Engineer: The target is a THAP-type domain-containing protein from Eumetazoa, possibly just one domain of it. Its site consists mostly of loops, with a short stretch of helix, and the binder is an antibody Fv.

Target sequence: MPKSCCVPGCNSNKRKNQDLKFYIIPSERSRRDRWLNAISRAKLNPDGSINKGKRWSPKSGQCYVCSSHFITGVKVNDSTHPDYVPSIFPSTTTSRQDDGKEMSK

Starting design: VH: EVQLVESGGGLVQPGGSLRLSCAASGYTFTDSLINWVRQAPGKGLEWVGRILPGSGWTQYSGKFKGRFTISADTSKNTAYLQMNSLRAEDTAVYYCAREPLPLPGGLDVWGQGTLVTVSS VL: DIQMTQSPSSLSASVGDRVTITCRSSQSVSLGDLFNMLEWYQQKPGKAPKLLIYKASNLQSGVPSRFSGSGSGTDFTLTISSLQPEDFATYYCFQSRSAPLTFGQGTKVEIK

Modelled complex:
Amino acid sequence: MPKSCCVPGCNSNKRKNQDLKFYIIPSERSRRDRWLNAISRAKLNPDGSINKGKRWSPKSGQCYVCSSHFITGVKVNDSTHPDYVPSIFPSTTTSRQDDGKEMSK
Amino acid sequence: EVQLVESGGGLVQPGGSLRLSCAASGYTFTDSLINWVRQAPGKGLEWVGRILPGSGWTQYSGKFKGRFTISADTSKNTAYLQMNSLRAEDTAVYYCAREPLPLPGGLDVWGQGTLVTVSS
Amino acid sequence: DIQMTQSPSSLSASVGDRVTITCRSSQSVSLGDLFNMLEWYQQKPGKAPKLLIYKASNLQSGVPSRFSGSGSGTDFTLTISSLQPEDFATYYCFQSRSAPLTFGQGTKVEIK
């Protein structure tokens, strides 16, 4: 079975995206929490506030995050580097437009 | 309200130095990248580089080859562009602009710009 | 480096016209099948640029719905569906895929 990205809204997998790298979500508690918080923040409300609903977590088993979610395209183990944590996500939020208009996505 | 305000522009001789400031307010300064972008009179936009405040991680256009240094002071919510060995072609309006993380890319908030003039 | 080429360099149009500006990159600005790391900015004389479109097709908050973006890979389009007098400006595309980040040369839009 090819590795699949489990970030909400991402359909990448190793079979169709051979040029991407796939990183397992860390098991070390501090880094893991930062990754889960970052992925959860991808669901910000239209006003830029953090959605206060249930924090995102992997549904089951091992969970991968593909390299598309990293600024330089690779995970970096230096905790001061921005690619220590994934930070680029699909927008799942409609913009702050009126109900009758859909220009984002 | 998110705001960025540049300052420190002015007239400088070729070979001189100048430090620009970008004062940020209205958001958590360490949650976003700060980019520097310049525009020569009558010309298009040109990316200079960016910094993640707090970490000090920077990225530069190679065009400036160590002449320009980007830094930040998180206690003052301020980013800096140190420009050394200035040339006439460095004459431009210099903008700072916010690139939020982890949200989708783009420079969503810009300062008003500060003019740097390098006399020939 | 990724070079960004806009077309046309300038145009004149009437209020109400549909306006289309194209941007071509020398290399793909896509991240996999997910994102096109391409943005559109509007700049009026004497003012800072303003973000209109991010990730090729997403409308920035507060931007009128007459603006839209499309395209993928290397070919992108900004469309103004019904040009308004306040849309007189220069428009820039920008790739955020790979450093150095780069702008197109700009397209000046004039209202007849």
């Amino acid at each position: 079975m090819p590795k699949s990205c489990c970030v909400p809204g991402c359909n990448s997998n190793k079979r169709k995206n051979q040029d991407l790298k796939f990183y397992i979500i860390p098991s070390e508690r501090s880094r893991r929490d930062r990754w889960l918080n970052a992925i959860s923040r991808a669901k910000l409300n239209p006003d830029g506030s953090i959605n206060k609903g249930k924090r995102w977590s992997p549904k089951s088993g091992q969970c991968y995050v593909c390299s598309s979610h990293f600024i330089t395209g690779v995970k970096v183990n230096d905790s001061t580097h921005p690619d220590y944590v994934p930070s680029i996500f699909p927008s799942t939020t409609t913009s702050r437009q009126d109900d009758g208009k859909e220009m984002s996505k | 309200e998110v705001q960025l305000v540049e300052s420190g522009g002015g007239l400088v001789q070729p070979g001189g130095s100048l430090r620009l400031s970008c004062a940020a307010s209205g958001y958590t300064f360490t949650d976003s990248l700060i980019n520097w972008v310049r525009q020569a009179p009558g010309k298009g936009l040109e990316w200079v580089g960016r910094i993640l405040p707090g970490s000090g991680w920077t990225q530069y256009s190679g065009k400036f080859k160590g002449r320009f240094t980007i830094s930040a002071d998180t206690s003052k919510n301020t980013a800096y562009l140190q420009m050394n060995s200035l040339r006439a072609e460095d004459t431009a309006v210099y903008y700072c602009a916010r690139e939020p993380l982890p949200l989708p890319g783009g420079l969503d908030v810009w300062g008003q710009g500060t003019l740097v003039t390098v006399s020939s | 480096d990724i070079q960004m080429t806009q077309s046309p360099s300038s145009l004149s149009a009437s209020v109400g016209d549909r306006v289309t500006i194209t941007c071509r990159s020398s290399q793909s600005v896509s991240l996999g099948d997910l994102f096109n790391m391409l943005e559109w900015y509007q700049q009026k004389p004497g003012k800072a640029p303003k973000l209109l479109i991010y990730k090729a097709s997403n409308l920035q908050s507060g931007v009128p719905s007459r603006f839209s973006g499309s395209g993928s890979g290397t070919d992108f389009t900004l469309t103004i569906s019904s040009l308004q007098p306040e849309d007189f400006a220069t428009y820039y595309c920008f790739q955020s895929r790979s450093a150095p980040l780069t702008f197109g040369q700009g397209t000046k839009v004039e209202i007849k």

How do the two meet?

Analyst: Every structure and binding effect here is computed, and none is measured. Numbering runs sequentially along each chain, and binder residues are marked heavy or light.

Heavy L52, S55 and W57 in CDR-H2 cover target T80, H81 and P82. In CDR-H3, heavy L101, P102 and L103 reach target R41, L44, I71, S87 and F89. The light chain rests mainly against target I88, F89 and P90.

Engineer: What does heavy P102Q + light F35M do?

Analyst: Computed binding stays about level, so the starting design is kept. Heavy P102 lies against target R41, S87 and F89, while glutamine only grazes R41. In CDR-L1, methionine preserves the phenylalanine's packing with target I88, F89 and P90. The binder also shifts and loses contacts with target N17 and C10, so the contacts don't explain the level result.

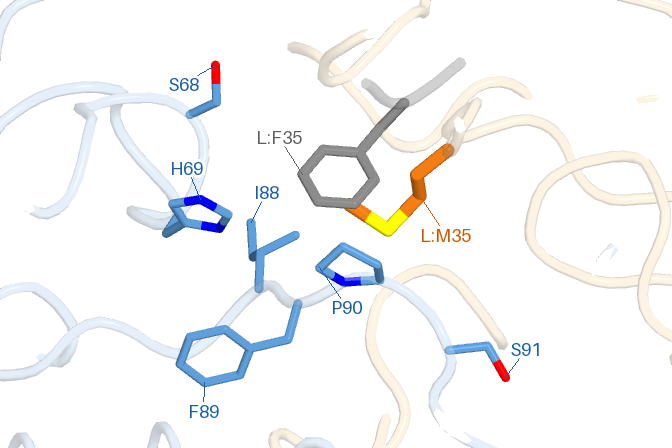
Light F35M beside target I88, F89 and P90, with the old side chain gray, the new one orange and target residues blue. Dashes in these pictures mark polar contacts in a single prediction; the discussion ignores those that don't recur across predictions.

Engineer: And heavy W57Q + light N58I?

Analyst: Computed binding goes down sharply. Heavy W57 covers target H81 and P82 and hydrogen-bonds to H81, whereas light N58 in CDR-L2 just brushes target S91. The variant has no reliable predicted placement. Losing the broad indole ring is the likelier cause, though neither substitution is tested alone.

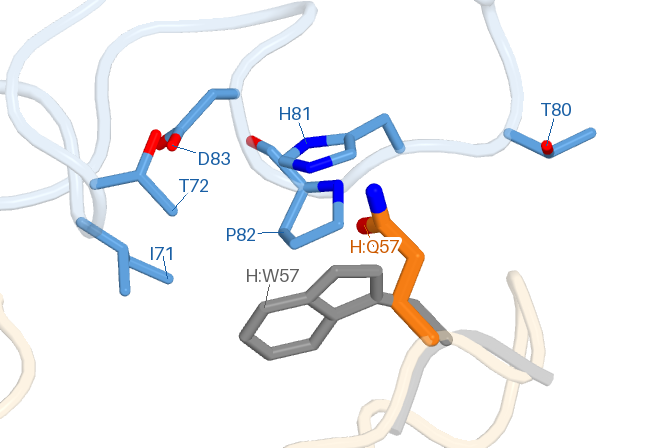
Heavy W57Q laid onto the earlier design's pose, near target T80, H81 and P82.

Engineer: What about heavy S55N?

Analyst: It sends computed binding down. Serine both hydrogen-bonds to the backbone of target T80 and fits against that residue, and asparagine retains only the bond. As the binder moves, the light chain gains contacts with target S68 and P90, but light K55 loses its bond to the target F89 backbone. The smaller side chain probably fits better here.

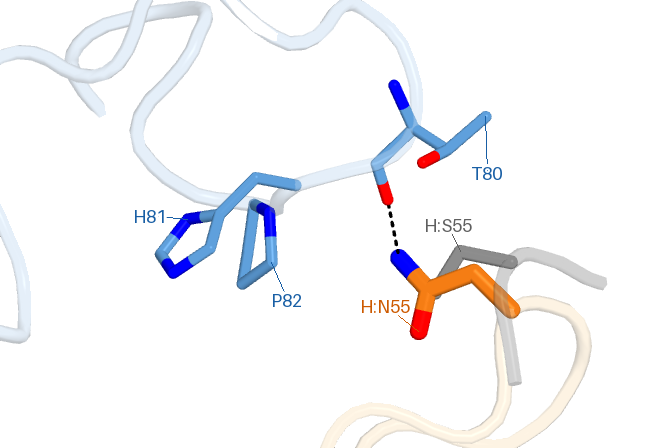
Heavy S55N beside target T80, H81 and P82.

Engineer: How does light Y54R, in the framework, fare?

Analyst: Computed binding hardly changes. The tyrosine only skims target S91, and arginine finds no lasting contact, so there seems little to lose.

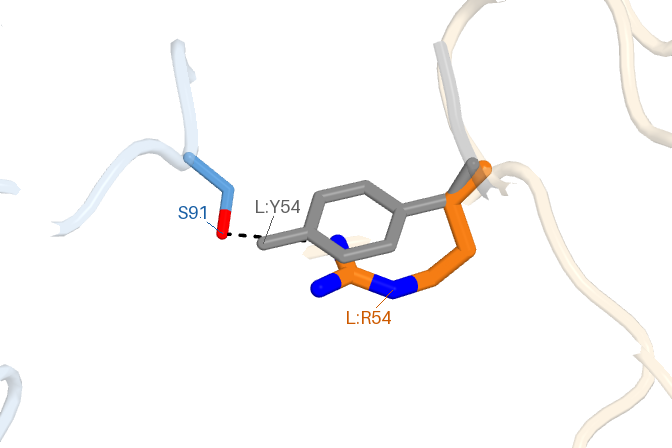
Light Y54R near target S91.

Engineer: What happens with heavy W57Q + heavy P102I?

Analyst: Computed binding goes far down. The original residues touch separate target patches, H81 and P82 for the tryptophan and R41, S87 and F89 for the proline. The new contacts are too uncertain to describe. Both variants containing heavy W57Q fall steeply, which implicates the loss of tryptophan without isolating it.

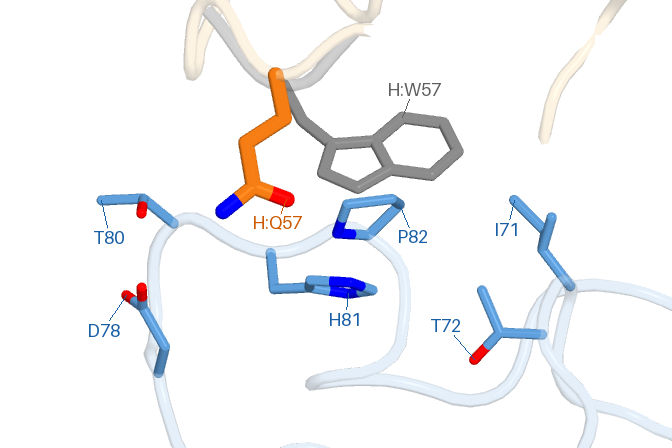
Heavy W57Q overlaid on the earlier design's pose, with target I71, H81 and P82.

Engineer: And light D33L, in CDR-L1?

Analyst: It leaves computed binding about the same. Aspartate's hydrogen bond to target N17 gives way to faint leucine contact with target K16 and N17. That bond may be worth little, as is common where water can take a partner's place.

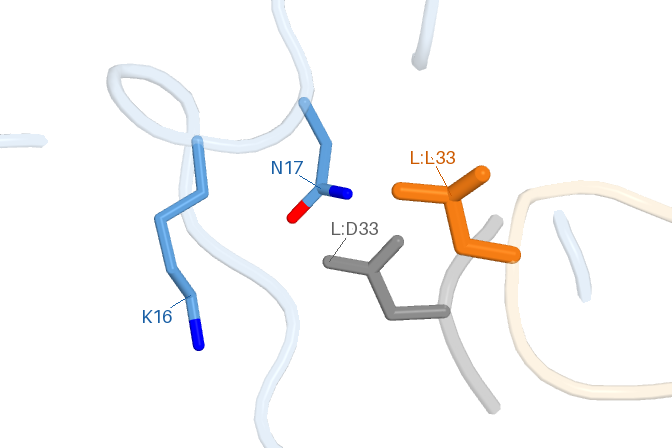
Light D33L beside target K16 and N17.

Engineer: What comes of heavy L52I + light L59E?

Analyst: Computed binding goes down a long way, and the starting design remains the best design so far. Heavy L52 rests on target P82, while light L59 in CDR-L2 scarcely reaches target S104. The variant cannot be placed with confidence. Either isoleucine's branching near the backbone or glutamate's charge could be responsible.

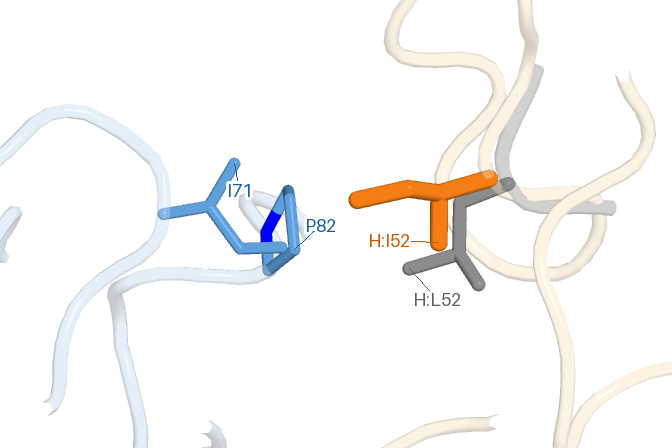
Heavy L52I laid onto the earlier design's pose, near target I71 and P82.

Engineer: What does heavy L103G do?

Analyst: Computed binding goes up, making this the best design so far. Leucine's packing against target L44 disappears, and glycine only grazes target S87. The binder shifts, and light L34 gains contact with target P90. Removing the side chain may let CDR-H3 bend or settle more comfortably. Heavy L103G is carried forward.

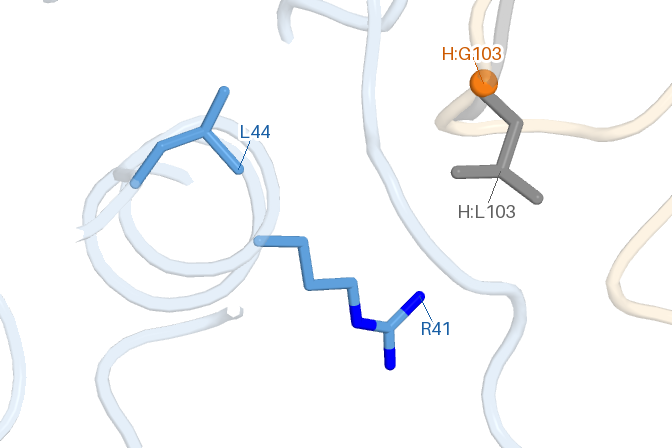
Heavy L103G with target R41 and L44.

Engineer: On that background, how about light F35L?

Analyst: Computed binding holds roughly steady, so phenylalanine stays. Its ring spans target H69, I88, F89 and P90, while leucine reaches only the last two, and light L34 loses target P90. A smaller hydrophobic side chain apparently covers enough of this patch.

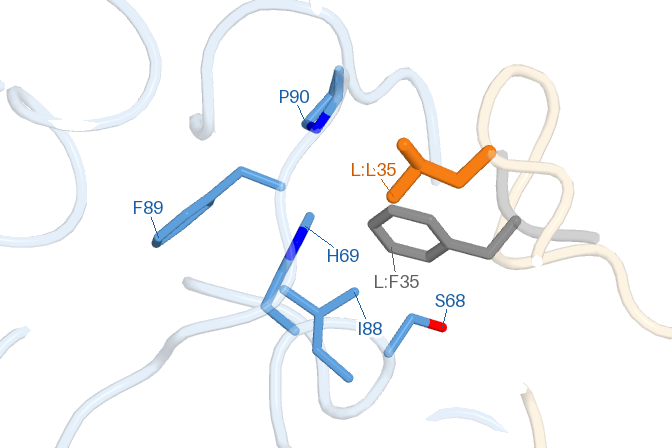
Light F35L beside target H69, I88, F89 and P90.

Engineer: And heavy P102D + light K55W?

Analyst: There is no real change in computed binding, and neither is kept. Aspartate replaces proline's packing with glancing contacts at target A38, P86, S87 and F89. In CDR-L2, tryptophan trades lysine's bond to the target F89 backbone for packing against target I88. Heavy L101 also leaves target I71. Gains and losses may cancel.

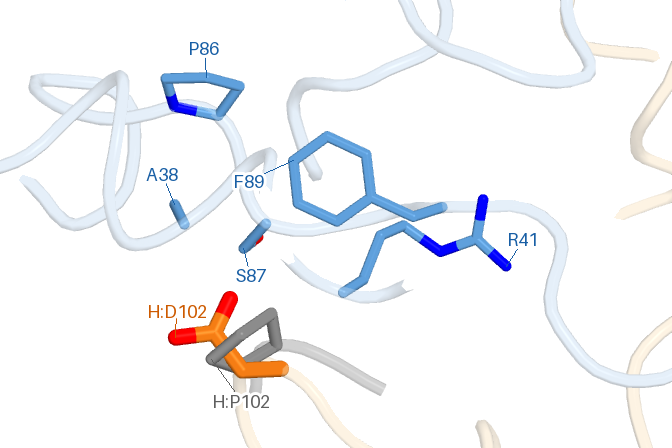
Heavy P102D among target A38, R41, P86, S87 and F89.

Engineer: How does heavy L52I + light L31I turn out?

Analyst: Computed binding is about level, so both leucines remain. Each isoleucine keeps its predecessor's partner, target P82 for the heavy chain and target S68 for CDR-L1. The binder shifts, gaining contacts with target I71, I88 and F89, while heavy S55 loses target T80 and light M37 loses target I88. Heavy L52I is therefore tolerable here. That casts suspicion on light L59E in the earlier drop, although the background also differs.

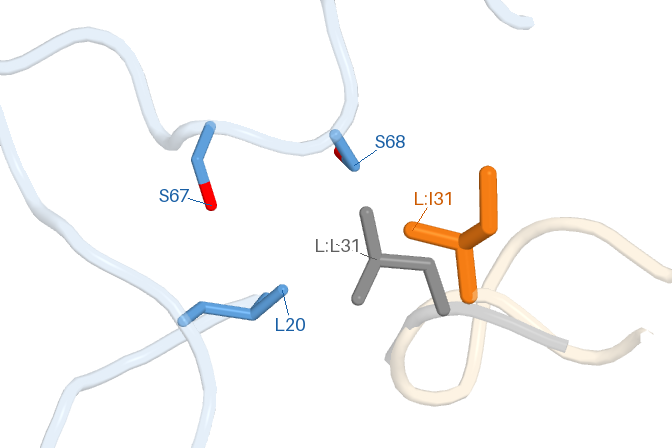
Light L31I near target L20, S67 and S68.

Engineer: What about heavy P102F + light L34I?

Analyst: Computed binding goes up by a large margin, and both join heavy L103G in the best design so far. Phenylalanine keeps proline's contacts with target R41, S87 and F89, adds target A38, and forms a backbone-to-backbone hydrogen bond with target S87. Unlike proline, it offers a broad aromatic face and a backbone NH, either of which could help.

In CDR-L1, isoleucine lies against target L20 and S68, where leucine meets target C10 and P90. In the shifted complex, heavy D31 gains a salt bridge to target R41. Lost are the heavy W57 bond to target H81, heavy L101 packing with target I71, and a light D33 salt bridge to target K16. The credit belongs to the pair.

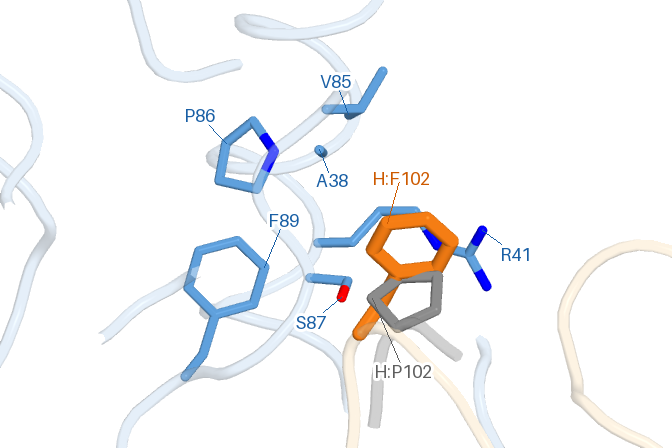
Heavy P102F among target A38, R41, S87 and F89.

Engineer: What does light R97Y do in CDR-L3?

Analyst: Computed binding goes down. Arginine lightly touches target I71 and T72, and tyrosine brushes only I71. Elsewhere, light L31 loses target I88 and light I34 loses target L20, so the cost may be indirect, through CDR-L1.

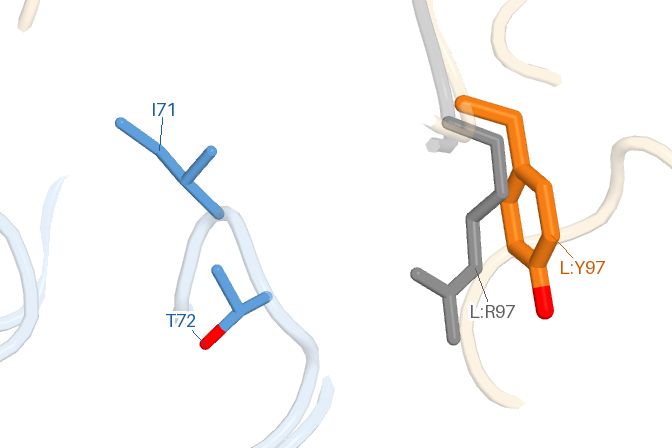
Light R97Y near target I71 and T72.

Engineer: And light F35K?

Analyst: This takes computed binding down. The ring now contacts target S68, H69, I88, F89 and P90. Lysine keeps S68 and I88 and hydrogen-bonds to the backbones of target F70 and I71. Meanwhile heavy F102 loses target F89, and light I34 loses target L20. Since methionine and leucine are tolerated in earlier variants, the position seems to favor hydrophobic bulk over a charge, even one that brings new bonds.

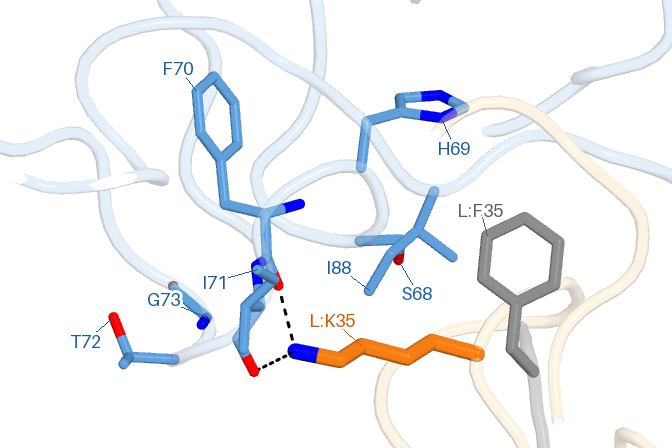
Light F35K beside target S68, F70, I71 and I88.

Engineer: How about light Q60R, in CDR-L2?

Analyst: Computed binding barely moves, and glutamine stays. Neither side chain holds a contact with the target. Light L31 slips off target I88 at no evident cost.

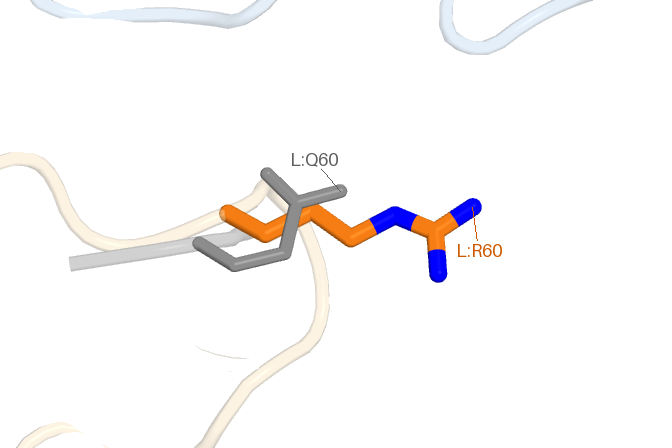
Light Q60R, with no target residue close enough to be drawn.

Engineer: What happens with heavy D31E, in CDR-H1?

Analyst: Computed binding is essentially unchanged, so aspartate is retained. Both acids form the salt bridge with target R41, suggesting that this pairing accommodates either length.

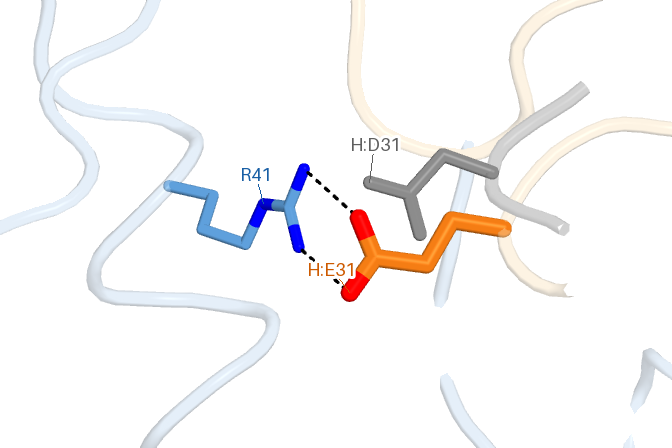
Heavy D31E beside target R41.

Engineer: And heavy F102Y + light R97Y?

Analyst: With that pair, computed binding goes down. Heavy Y102 keeps target A38, R41 and S87, including the backbone bond, but loses target F89. Light Y97 again just brushes target I71, and light I34 again loses target L20. Light R97Y lowers computed binding by itself, so the added hydroxyl at heavy 102 cannot be assigned the blame.

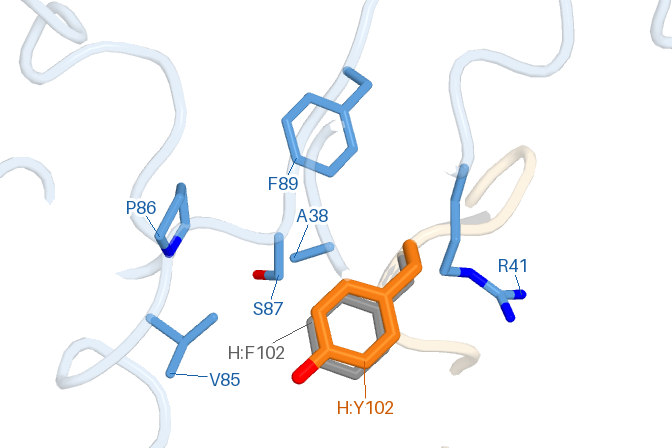
Heavy F102Y among target A38, R41, S87 and F89.

Engineer: Which design comes out best overall?

Analyst: The one carrying heavy P102F + heavy L103G + light L34I. Its computed binding is far above the starting design's, and its interface is predicted with confidence.

Final design: VH: EVQLVESGGGLVQPGGSLRLSCAASGYTFTDSLINWVRQAPGKGLEWVGRILPGSGWTQYSGKFKGRFTISADTSKNTAYLQMNSLRAEDTAVYYCAREPLFGPGGLDVWGQGTLVTVSS VL: DIQMTQSPSSLSASVGDRVTITCRSSQSVSLGDIFNMLEWYQQKPGKAPKLLIYKASNLQSGVPSRFSGSGSGTDFTLTISSLQPEDFATYYCFQSRSAPLTFGQGTKVEIK

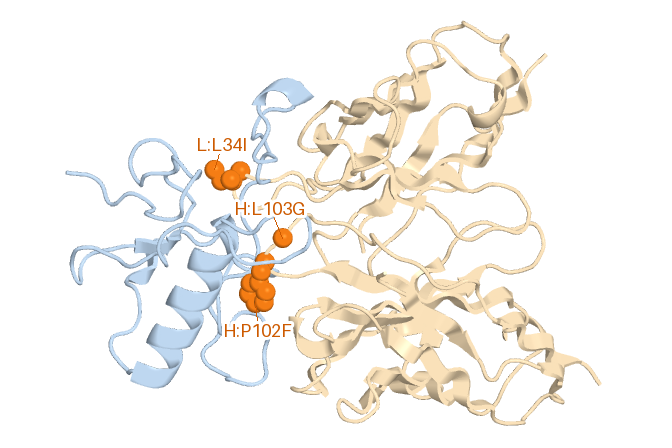
The whole final complex, with the target pale blue, the binder pale orange and side chains that differ from the start as orange spheres.

Engineer: So what does this target want from a binder?

Analyst: The predictions favor covering three patches. At target A38, R41, S87 and F89, they favor phenylalanine at heavy 102 next to glycine at heavy 103, with either acid at heavy 31 pairing with target R41. The phenylalanine's gain is seen only together with light I34, which meets target L20 and S68.

At target T80, H81 and P82, they favor an aliphatic side chain at heavy 52, a small hydrogen-bonding serine at heavy 55 and tryptophan at heavy 57.

Around target I88, F89 and P90, they favor a hydrophobic residue at light 35, flanked by light L31 and M37. Light K55 and N58 add hydrogen bonds to the target F89 backbone and target S91, respectively.

They disfavor asparagine at heavy 55, lysine at light 35 and tyrosine at light 97. The steepest predicted losses come with heavy L52I + light L59E and with both pairs that replace heavy W57 with glutamine.